# Nanobody replacements against phosphoenolpyruvate synthase

Target, bacterial phosphoenolpyruvate synthase (possibly a single domain): MVQSEVSGICFTVHPVTKDYDQMIIEAGFGLGEAIVSGQITPDTYVIHKKKLTLLEVNVSEQSLAIVRGAKGTVHKKLNTKVGSKQKLNGKQIMELANLCLKIESHYRHPQDIEWTFSRKKFYITQSRPITTL

Starting nanobody, numbered sequentially along the chain: QLQLVESGGGLVQPGGSLRLSCAASGFTIGSVYMAWVRQPHGKGLEYIATIFGSKGSTYYSDSVKGRFTISRDNAKNTLYLQMNSLKPEDTAMYYCARLRFGHGKIIEYKGQGTQVTVSS

Co-folded model of the target and the binder:
């Protein structure tokens, strides 16, 4: 299995505003473990689900990534030029949003989705219902 | 060390106004999701306003829309809530919060709060 280049989380409903027309994507370089554990501040993207438009982009500087090494996971230090880059471009964001909308439609319930991006493809690693709506 | 310190609460008559402040240290408020949340006595937390992103995109709950305004001063690293046309049902402890949308955790950090009491 190849190294995860970008990983993250998608909420198919805005988890604070409860706006069913908005989707939240969090993204970071490396394995999603760093986002879930709170070790990095990810990029945050807000998408209007019906218009399929990017409402907001917040790029965060990432100083470390968790990556696969020979003996499990390791922390990799990122320099400012690399860590300050937007983790997904606009086309990739929309591709992921469409994939997550299909998943929400399949389950007929808002989803909390873990995903990874590697070798130009998105992979869904976990999907579970959002139960706090 | 992260710190959020709310101030500006107090007793005010119905129809009155208050401005809450939240001084943040240990992080830059302009780069994260920030919110005002409130907790009426004996009830759960209510997210009433958020601000996010370089454009400062805002959200308001229906209970405060049109009466409250969230704002920030990134140079002072301070979050504000202007509360107008206050009603008795606005009585609550008000918290400044930093949000993060990880699994099951929305409020990453909040302060100790400032009490707002709206009463004749």
């Amino acid at each position: 299995m190849v190294q995860s280049e970008v990983s993250g989380i998608c909420f198919t409903v805005h988890p604070v505003t409860k706006d069913y027309d908005q989707m939240i994507i969090e993204a970071g370089f490396g394995l999603g473990e760093a986002i879930v554990s709170g070790q990095i501040t990810p990029d945050t993207y807000v998408i209007h689900k019906k218009k399929l438009t990017l409402l907001e982009v917040n790029v965060s500087e990432q100083s470390l990534a968790i990556v696969r090494g020979a003996k499990g996971t390791v922390h990799k230090k990122l320099n400012t030029k690399v860590g300050s880059k937007q983790k997904l471009n606009g086309k990739q964001i929309m591709e992921l949003a469409n994939l997550c909308l299909k998943i929400e439609s399949h389950y007929r319930h808002p989803q909390d989705i873990e995903w990874t991006f590697s070798r130009k493809k998105f992979y869904i690693t976990q999907s579970r219902p959002i139960t706090t709506l | 060390q992260l710190q959020l310190v709310e101030s500006g609460g107090g007793l005010v008559q119905p129809g009155g106004s208050l401005r809450l402040s939240c001084a943040a240290s240990g992080f830059t408020i302009g780069s994260v999701y920030m919110a005002w949340v409130r907790q009426p006595h004996g009830k759960g937390l209510e997210y009433i306003a958020t601000i996010f992103g370089s454009k400062g995109s805002t959200y308001y709950s229906d209970s405060v829309k049109g009466r409250f305004t969230i704002s920030r001063d990134n140079a002072k690293n301070t979050l504000y809530l202007q509360m107008n046309s206050l009603k008795p049902e606005d009585t609550a402890m008000y918290y400044c919060a930093r949000l993060r949308f990880g699994h099951g955790k929305i409020i990453e950090y909040k302060g100790q709060g400032t009490q707002v009491t709206v009463s004749s």

Every structure and binding outcome here is computed, not measured.

## Design 1: His55, Arg56 and Lys102

The variant with histidine in place of Lys55, arginine in place of Gly56 and lysine in place of Gly102 is predicted to bind far less tightly than the starting nanobody, which remains the template, the best design so far. Binder Gly102 grazes target Ile9, Phe11 and Glu26, so a long, charged side chain may not fit there. The variant has no reliable pose, however, and either other replacement could be responsible.

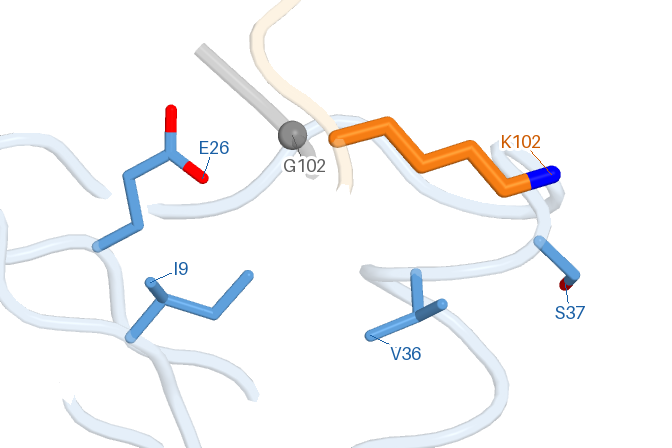
Lysine in place of Gly102, with the old residue gray, the new one orange, and target Ile9, Glu26, Val36 and Ser37 blue. Here and below, any dashes link polar atoms that lie close in one sampled model; the discussion ignores those that don't recur across predictions.

## Design 2: Ser33, Ser59 and Tyr99

Computationally, the binder carrying serine in place of both Tyr33 and Tyr59, and tyrosine in place of Leu99, compares very unfavorably with the template. Binder Tyr33 hydrogen-bonds to and rests against target His14, while Tyr59 and Leu99 meet target Thr17 and Val16, respectively. No dependable complex emerges, perhaps because serines cannot cover the surface that the rings do.

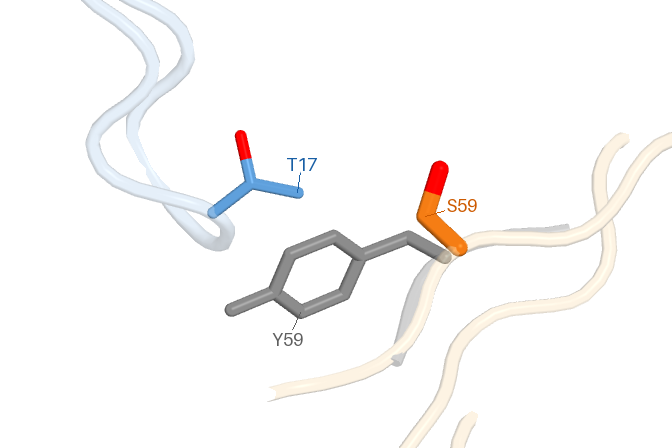
Serine in place of Tyr59 beside target Thr17, with the variant laid onto the template's pose.

## Design 3: Trp33 and Arg103

Tryptophan in place of Tyr33, with arginine in place of His103, seems to hurt predicted binding. Binder Trp33 trades target His14 for Ile24 and Thr44. Binder Arg103 loses histidine's hydrogen bonds to target Glu114 and Arg128 and, though it reaches Val36, brings a positive charge close to Arg128. Repulsion plausibly contributes, as may the lost bond between binder Phe101's backbone and target Glu26.

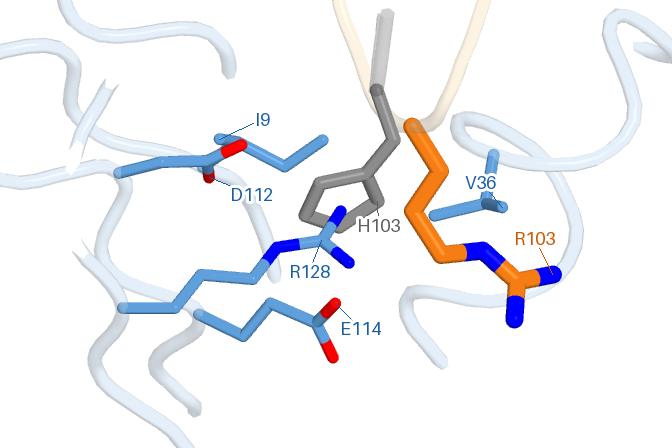
Arginine in place of His103 among target Ile9, Val36, Asp112, Glu114 and Arg128.

## Design 4: Tyr55, Phe102 and Gln104

With the template as the baseline, tyrosine in place of Lys55, phenylalanine in place of Gly102 and glutamine in place of Gly104 lower predicted affinity. The original residues make little or no contact, and the variant's placement is uncertain. Glycine permits backbone turns that other residues resist, so losing two may distort this binder loop.

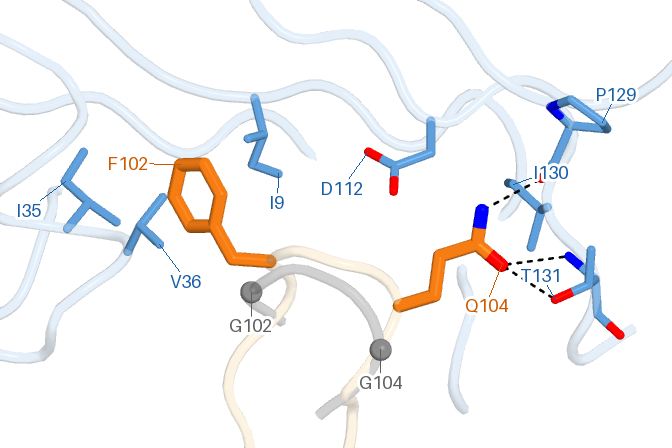
Phenylalanine in place of Gly102 and glutamine in place of Gly104, with target residues including Ile9, Val36, Asp112 and Thr131.

## Design 5: Thr54 and Glu59

Threonine in place of Ser54, with glutamate in place of Tyr59, is a predicted loss for binding. Binder Ser54 only brushes target Glu56 and Asn58, whereas Tyr59 lies against target Thr17. A flexible acid may substitute poorly for that ring, though there is no trustworthy pose to check.

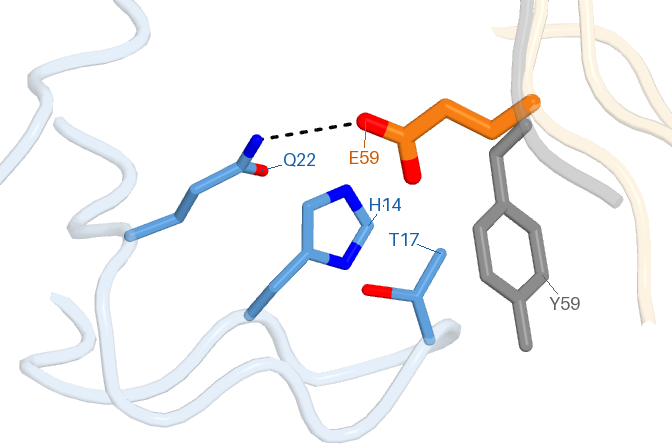
Glutamate in place of Tyr59 near target His14, Thr17 and Gln22.

## Design 6: Arg30, His54 and Gly103

The variant with arginine in place of Gly30, histidine in place of Ser54 and glycine in place of His103 is expected to bind more tightly than the template. Binder positions 30 and 54 stay in marginal contact. Gly103 gives up the hydrogen bonds to target Glu114 and Arg128, and binder Arg100 loses one to the backbone of target Ile40, so the contacts do not explain the gain. All three replacements enter the template.

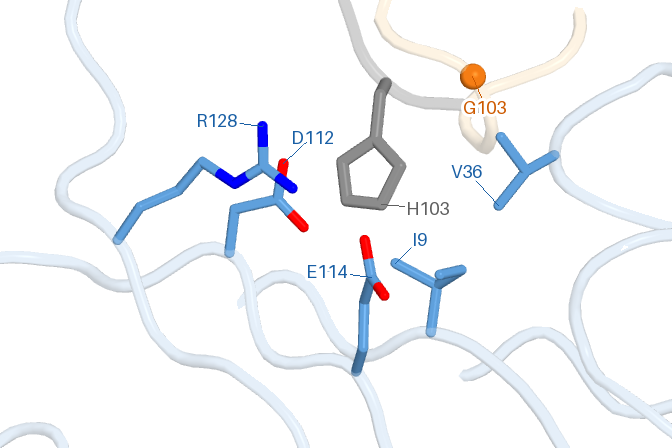
Glycine in place of His103 among target Ile9, Val36, Asp112, Glu114 and Arg128.

## Design 7: Gln54, Leu59 and Lys101

Computationally, the binder carrying glutamine in place of His54, leucine in place of Tyr59 and lysine in place of Phe101 fares far worse than the template. Binder Phe101 nestles in a largely nonpolar patch that includes target Phe11, Pro15, Val16 and Ile24. Burying a charge there would be costly, which may be why the variant finds no convincing pose.

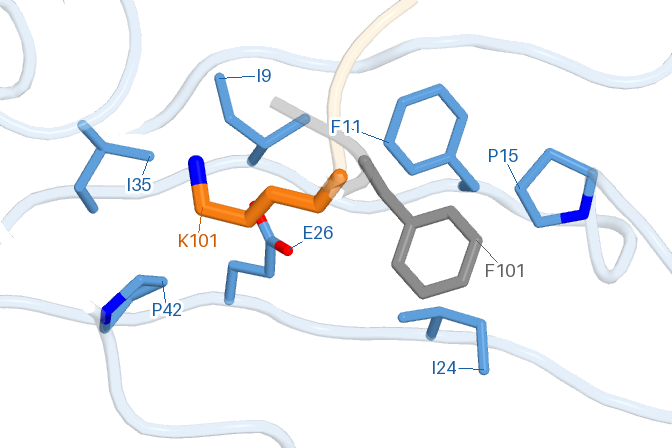
Lysine in place of Phe101, laid onto the template's pose, with target residues including Phe11, Pro15, Ile24 and Glu26.

## Design 8: Asp31 and Leu108

Aspartate in place of Ser31, with leucine in place of Glu108, seems to help predicted binding. Neither gains a firm contact: binder position 31 loses its backbone hydrogen bond to target Asn58, and position 108 has no steady partner before or after.

Elsewhere, binder Tyr33 gains packing against target Val16 and Ile24, and binder Thr50 takes over from Tyr47 against that valine. This may outweigh the hydrogen bonds lost by binder Arg100 and Phe101. Both replacements join the template.

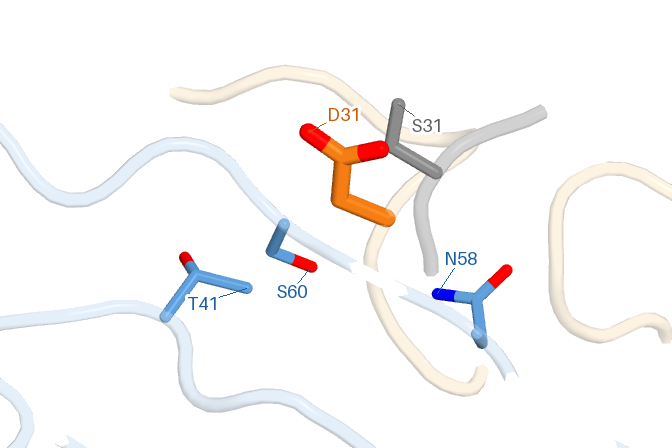
Aspartate in place of Ser31 near target Thr41, Asn58 and Ser60.

## Design 9: Leu33, Ile59 and Leu106

Relative to the template, leucine in place of Tyr33, isoleucine in place of Tyr59 and leucine in place of Ile106 sharply lower predicted affinity. The original residues together cover the target loop from His14 to Thr17. The new ones are all nonpolar yet yield no reliable complex, suggesting that this loop needs particular shapes as well as hydrophobicity.

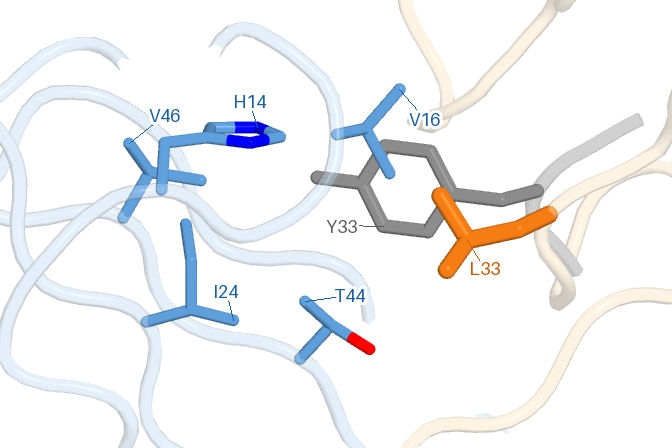
Leucine in place of Tyr33 with target His14, Val16, Ile24, Thr44 and Val46.

## Design 10: Ser31, Gly33 and Leu106

Combining serine in place of Asp31, glycine in place of Tyr33 and leucine in place of Ile106 is a large predicted loss, and leaves the pose unresolved. Earlier templates tolerate Ser31, so the likelier cause is removing the ring that meets target His14, Val16 and Ile24. Binder Leu106, shared with the previous design, cannot be cleared of blame.

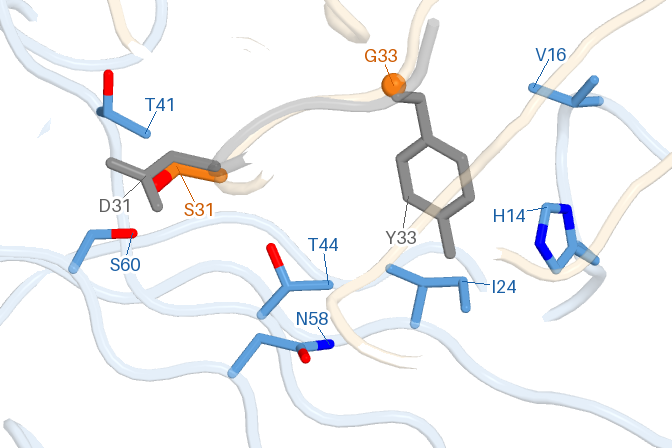
Glycine in place of Tyr33 and serine in place of Asp31, with target residues including His14, Val16, Ile24 and Asn58.

## Design 11: Ser54 and Asp108

The variant with serine in place of His54 and aspartate in place of Leu108 is predicted to bind less tightly than the template. Binder position 54 loses a backbone hydrogen bond to target Asn58, while position 108 still lacks steady contact. The packing gained by binder Tyr33 and Thr50 in design 8 disappears as some older contacts return, which supports the idea that this packing matters.

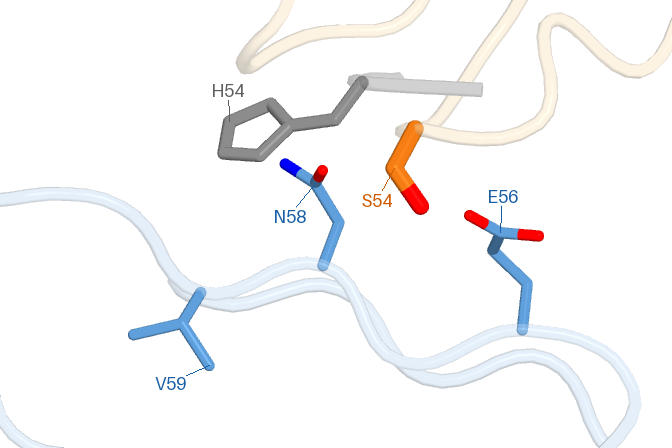
Serine in place of His54 beside target Glu56, Asn58 and Val59.

## Design 12: Trp59, Tyr101 and Ala104

Computationally, the binder carrying tryptophan in place of Tyr59, tyrosine in place of Phe101 and alanine in place of Gly104 compares very poorly with the template. Both new rings keep their predecessors' partners. However, the template's Gly104 backbone hydrogen-bonds to target Asp112 and the backbone of Thr131, and alanine keeps neither bond, so even a methyl group may disturb this turn. Binder Tyr33 and Thr50 also lose packing.

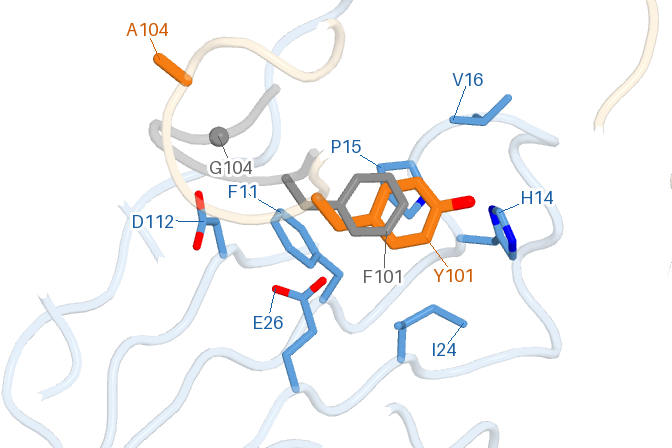
Tyrosine in place of Phe101 and alanine in place of Gly104, with target residues including Phe11, Pro15, Val16 and Asp112.

## Design 13: Leu101, Glu103 and Tyr104

Leucine in place of Phe101, glutamate in place of Gly103 and tyrosine in place of Gly104 seem to hurt modelled binding badly. Leucine keeps target Phe11 and Pro15 but loses Val16 and Ile24. Glutamate forms a salt bridge with target Arg128, yet sits near the like-charged Asp112. Both glycines' backbone hydrogen bonds vanish and tyrosine only skims the target, so the salt bridge apparently comes at too high a price.

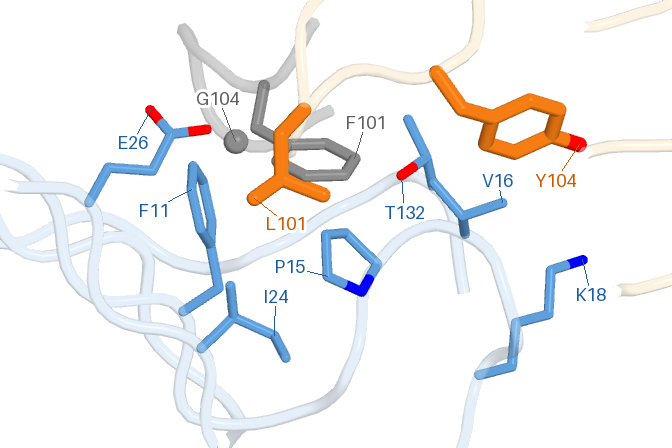
Leucine in place of Phe101 and tyrosine in place of Gly104, with target residues including Phe11, Pro15, Val16 and Thr132.

## Design 14: Trp33, Thr54 and Ala108

Against the template, tryptophan in place of Tyr33, threonine in place of His54 and alanine in place of Leu108 greatly lower computed affinity. Threonine adds a hydrogen bond to target Asn58, and alanine has no stable contact. Tryptophan reaches target Thr44 but loses Val16 and the His14 hydrogen bond, while binder Phe101 loses target Ile24. As in design 3, the double ring may be too large to sit as tyrosine does.

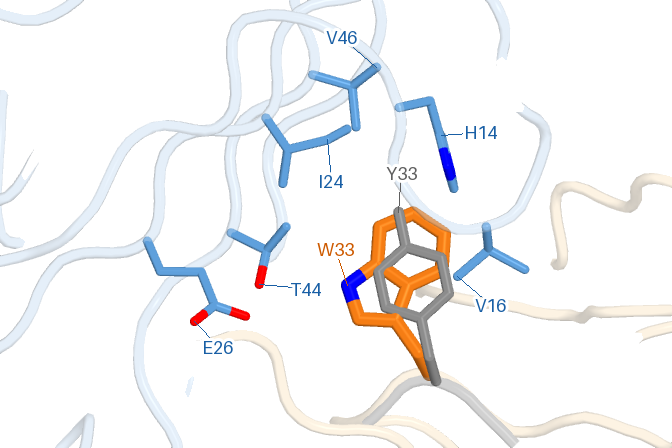
Tryptophan in place of Tyr33 with target residues including His14, Val16, Ile24 and Thr44.

## Design 15: Glu33 and Ile105

Glutamate in place of Tyr33, with isoleucine in place of Lys105, is a heavy loss for predicted binding. No credible pose results. A carboxylate probably suits target Val16 and Ile24 poorly, although binder Lys105's contact with target Thr132 may also be missed.

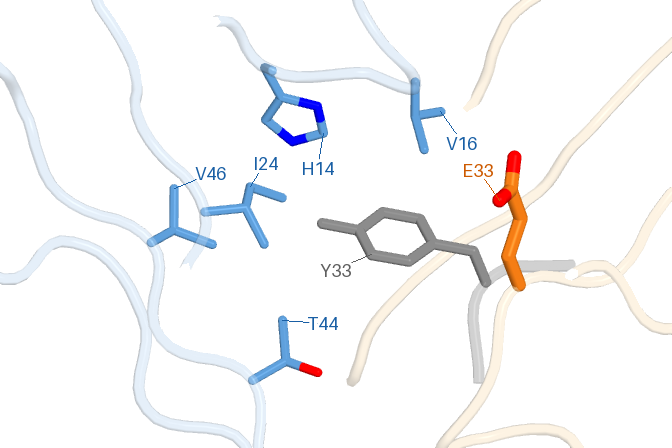
Glutamate in place of Tyr33 with target His14, Val16, Ile24, Thr44 and Val46.

## Design 16: Phe33, Asn54 and His59

The variant with phenylalanine in place of Tyr33, asparagine in place of His54 and histidine in place of Tyr59 is predicted to bind more tightly than the template. Phenylalanine still lies against target His14 and Val16, so tyrosine's hydrogen bond appears dispensable, as does target Ile24, which binder Phe33 and Phe101 both release. Histidine keeps target Thr17.

The gain may come from new hydrogen bonds along a target strand: the backbones of binder Asn54 and Lys55 engage target Glu56, and binder Asp31 engages target Asn58. No replacement is tested alone, and all three pass into the template.

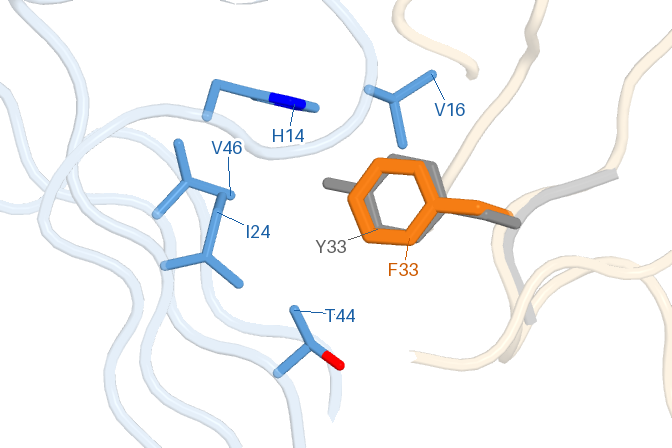
Phenylalanine in place of Tyr33 with target His14, Val16, Ile24, Thr44 and Val46.

## Design 17: Gly31, Ser52 and Asp99

Computationally, the binder carrying glycine in place of Asp31, serine in place of Phe52 and aspartate in place of Leu99 binds much less favorably than the template. Glycine removes the side chain bonded to target Asn58, serine removes a ring spanning target Thr44, Glu56 and Asn58, and aspartate puts charge where leucine meets target Val16. With no settled pose, any of these could be responsible.

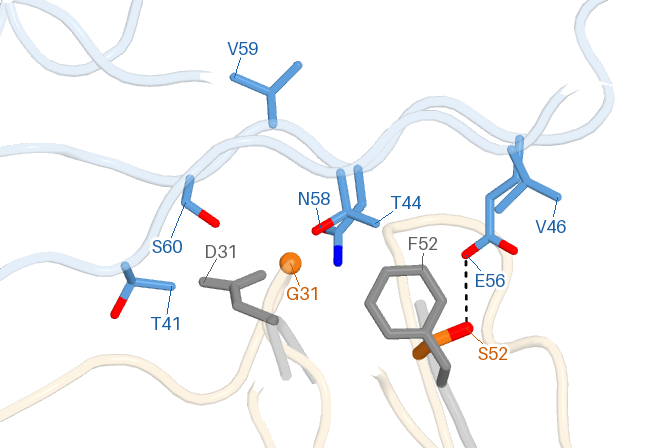
Glycine in place of Asp31 and serine in place of Phe52, with target residues including Thr44, Glu56, Asn58 and Ser60.

## Design 18: Thr52, Gly98 and Pro100

Threonine in place of Phe52, glycine in place of Arg98 and proline in place of Arg100 seem to hurt predicted binding severely, leaving no dependable pose. Threonine probably cannot span the target strands as the ring does. Binder Arg98 hardly meets the target, but Arg100 hydrogen-bonds to the backbone of target Val36. Proline cannot donate that bond and may also reshape the loop.

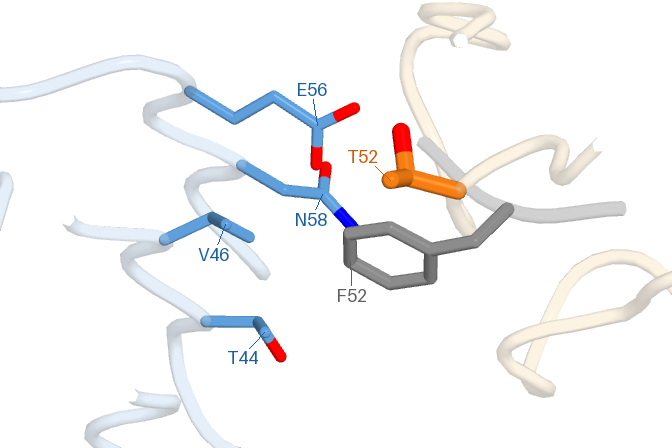
Threonine in place of Phe52 with target Thr44, Val46, Glu56 and Asn58.

## The resulting nanobody

Design 16 is the best overall, with a confidently modelled interface and far better predicted binding than the start. It carries forward Arg30, Asp31, Phe33, Asn54, His59, Gly103 and Leu108.

Its sequence: QLQLVESGGGLVQPGGSLRLSCAASGFTIRDVFMAWVRQPHGKGLEYIATIFGNKGSTHYSDSVKGRFTISRDNAKNTLYLQMNSLKPEDTAMYYCARLRFGGGKIILYKGQGTQVTVSS

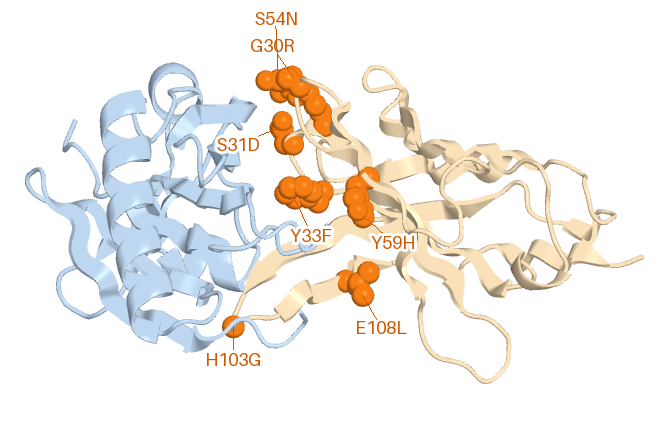
The whole final complex, with the target pale blue, the binder pale orange and side chains that differ from the start as orange spheres.

## What this target wants from a binder

The predictions favor ring-shaped and nonpolar side chains around the target loop from His14 to Thr17: phenylalanine or tyrosine at binder position 33, phenylalanine at 101, leucine at 99, and histidine or tyrosine at 59. Along target Glu56 and Asn58, they favor binder Phe52 surrounded by hydrogen bonds from Asp31, Asn54, Lys55 and Ser57. They also favor keeping binder Arg100 against target Val36, and glycines at binder positions 103 and 104, whose backbones together reach target Asp112 and Thr131.

They disfavor small, aliphatic, acidic or oversized residues at binder position 33, removing the ring at 52 or 59, replacing Phe101, adding side chains at 102 or 104, and placing either charge at 103, which faces both target Asp112 and Arg128. Because every design combines replacements, each single-position preference remains an inference.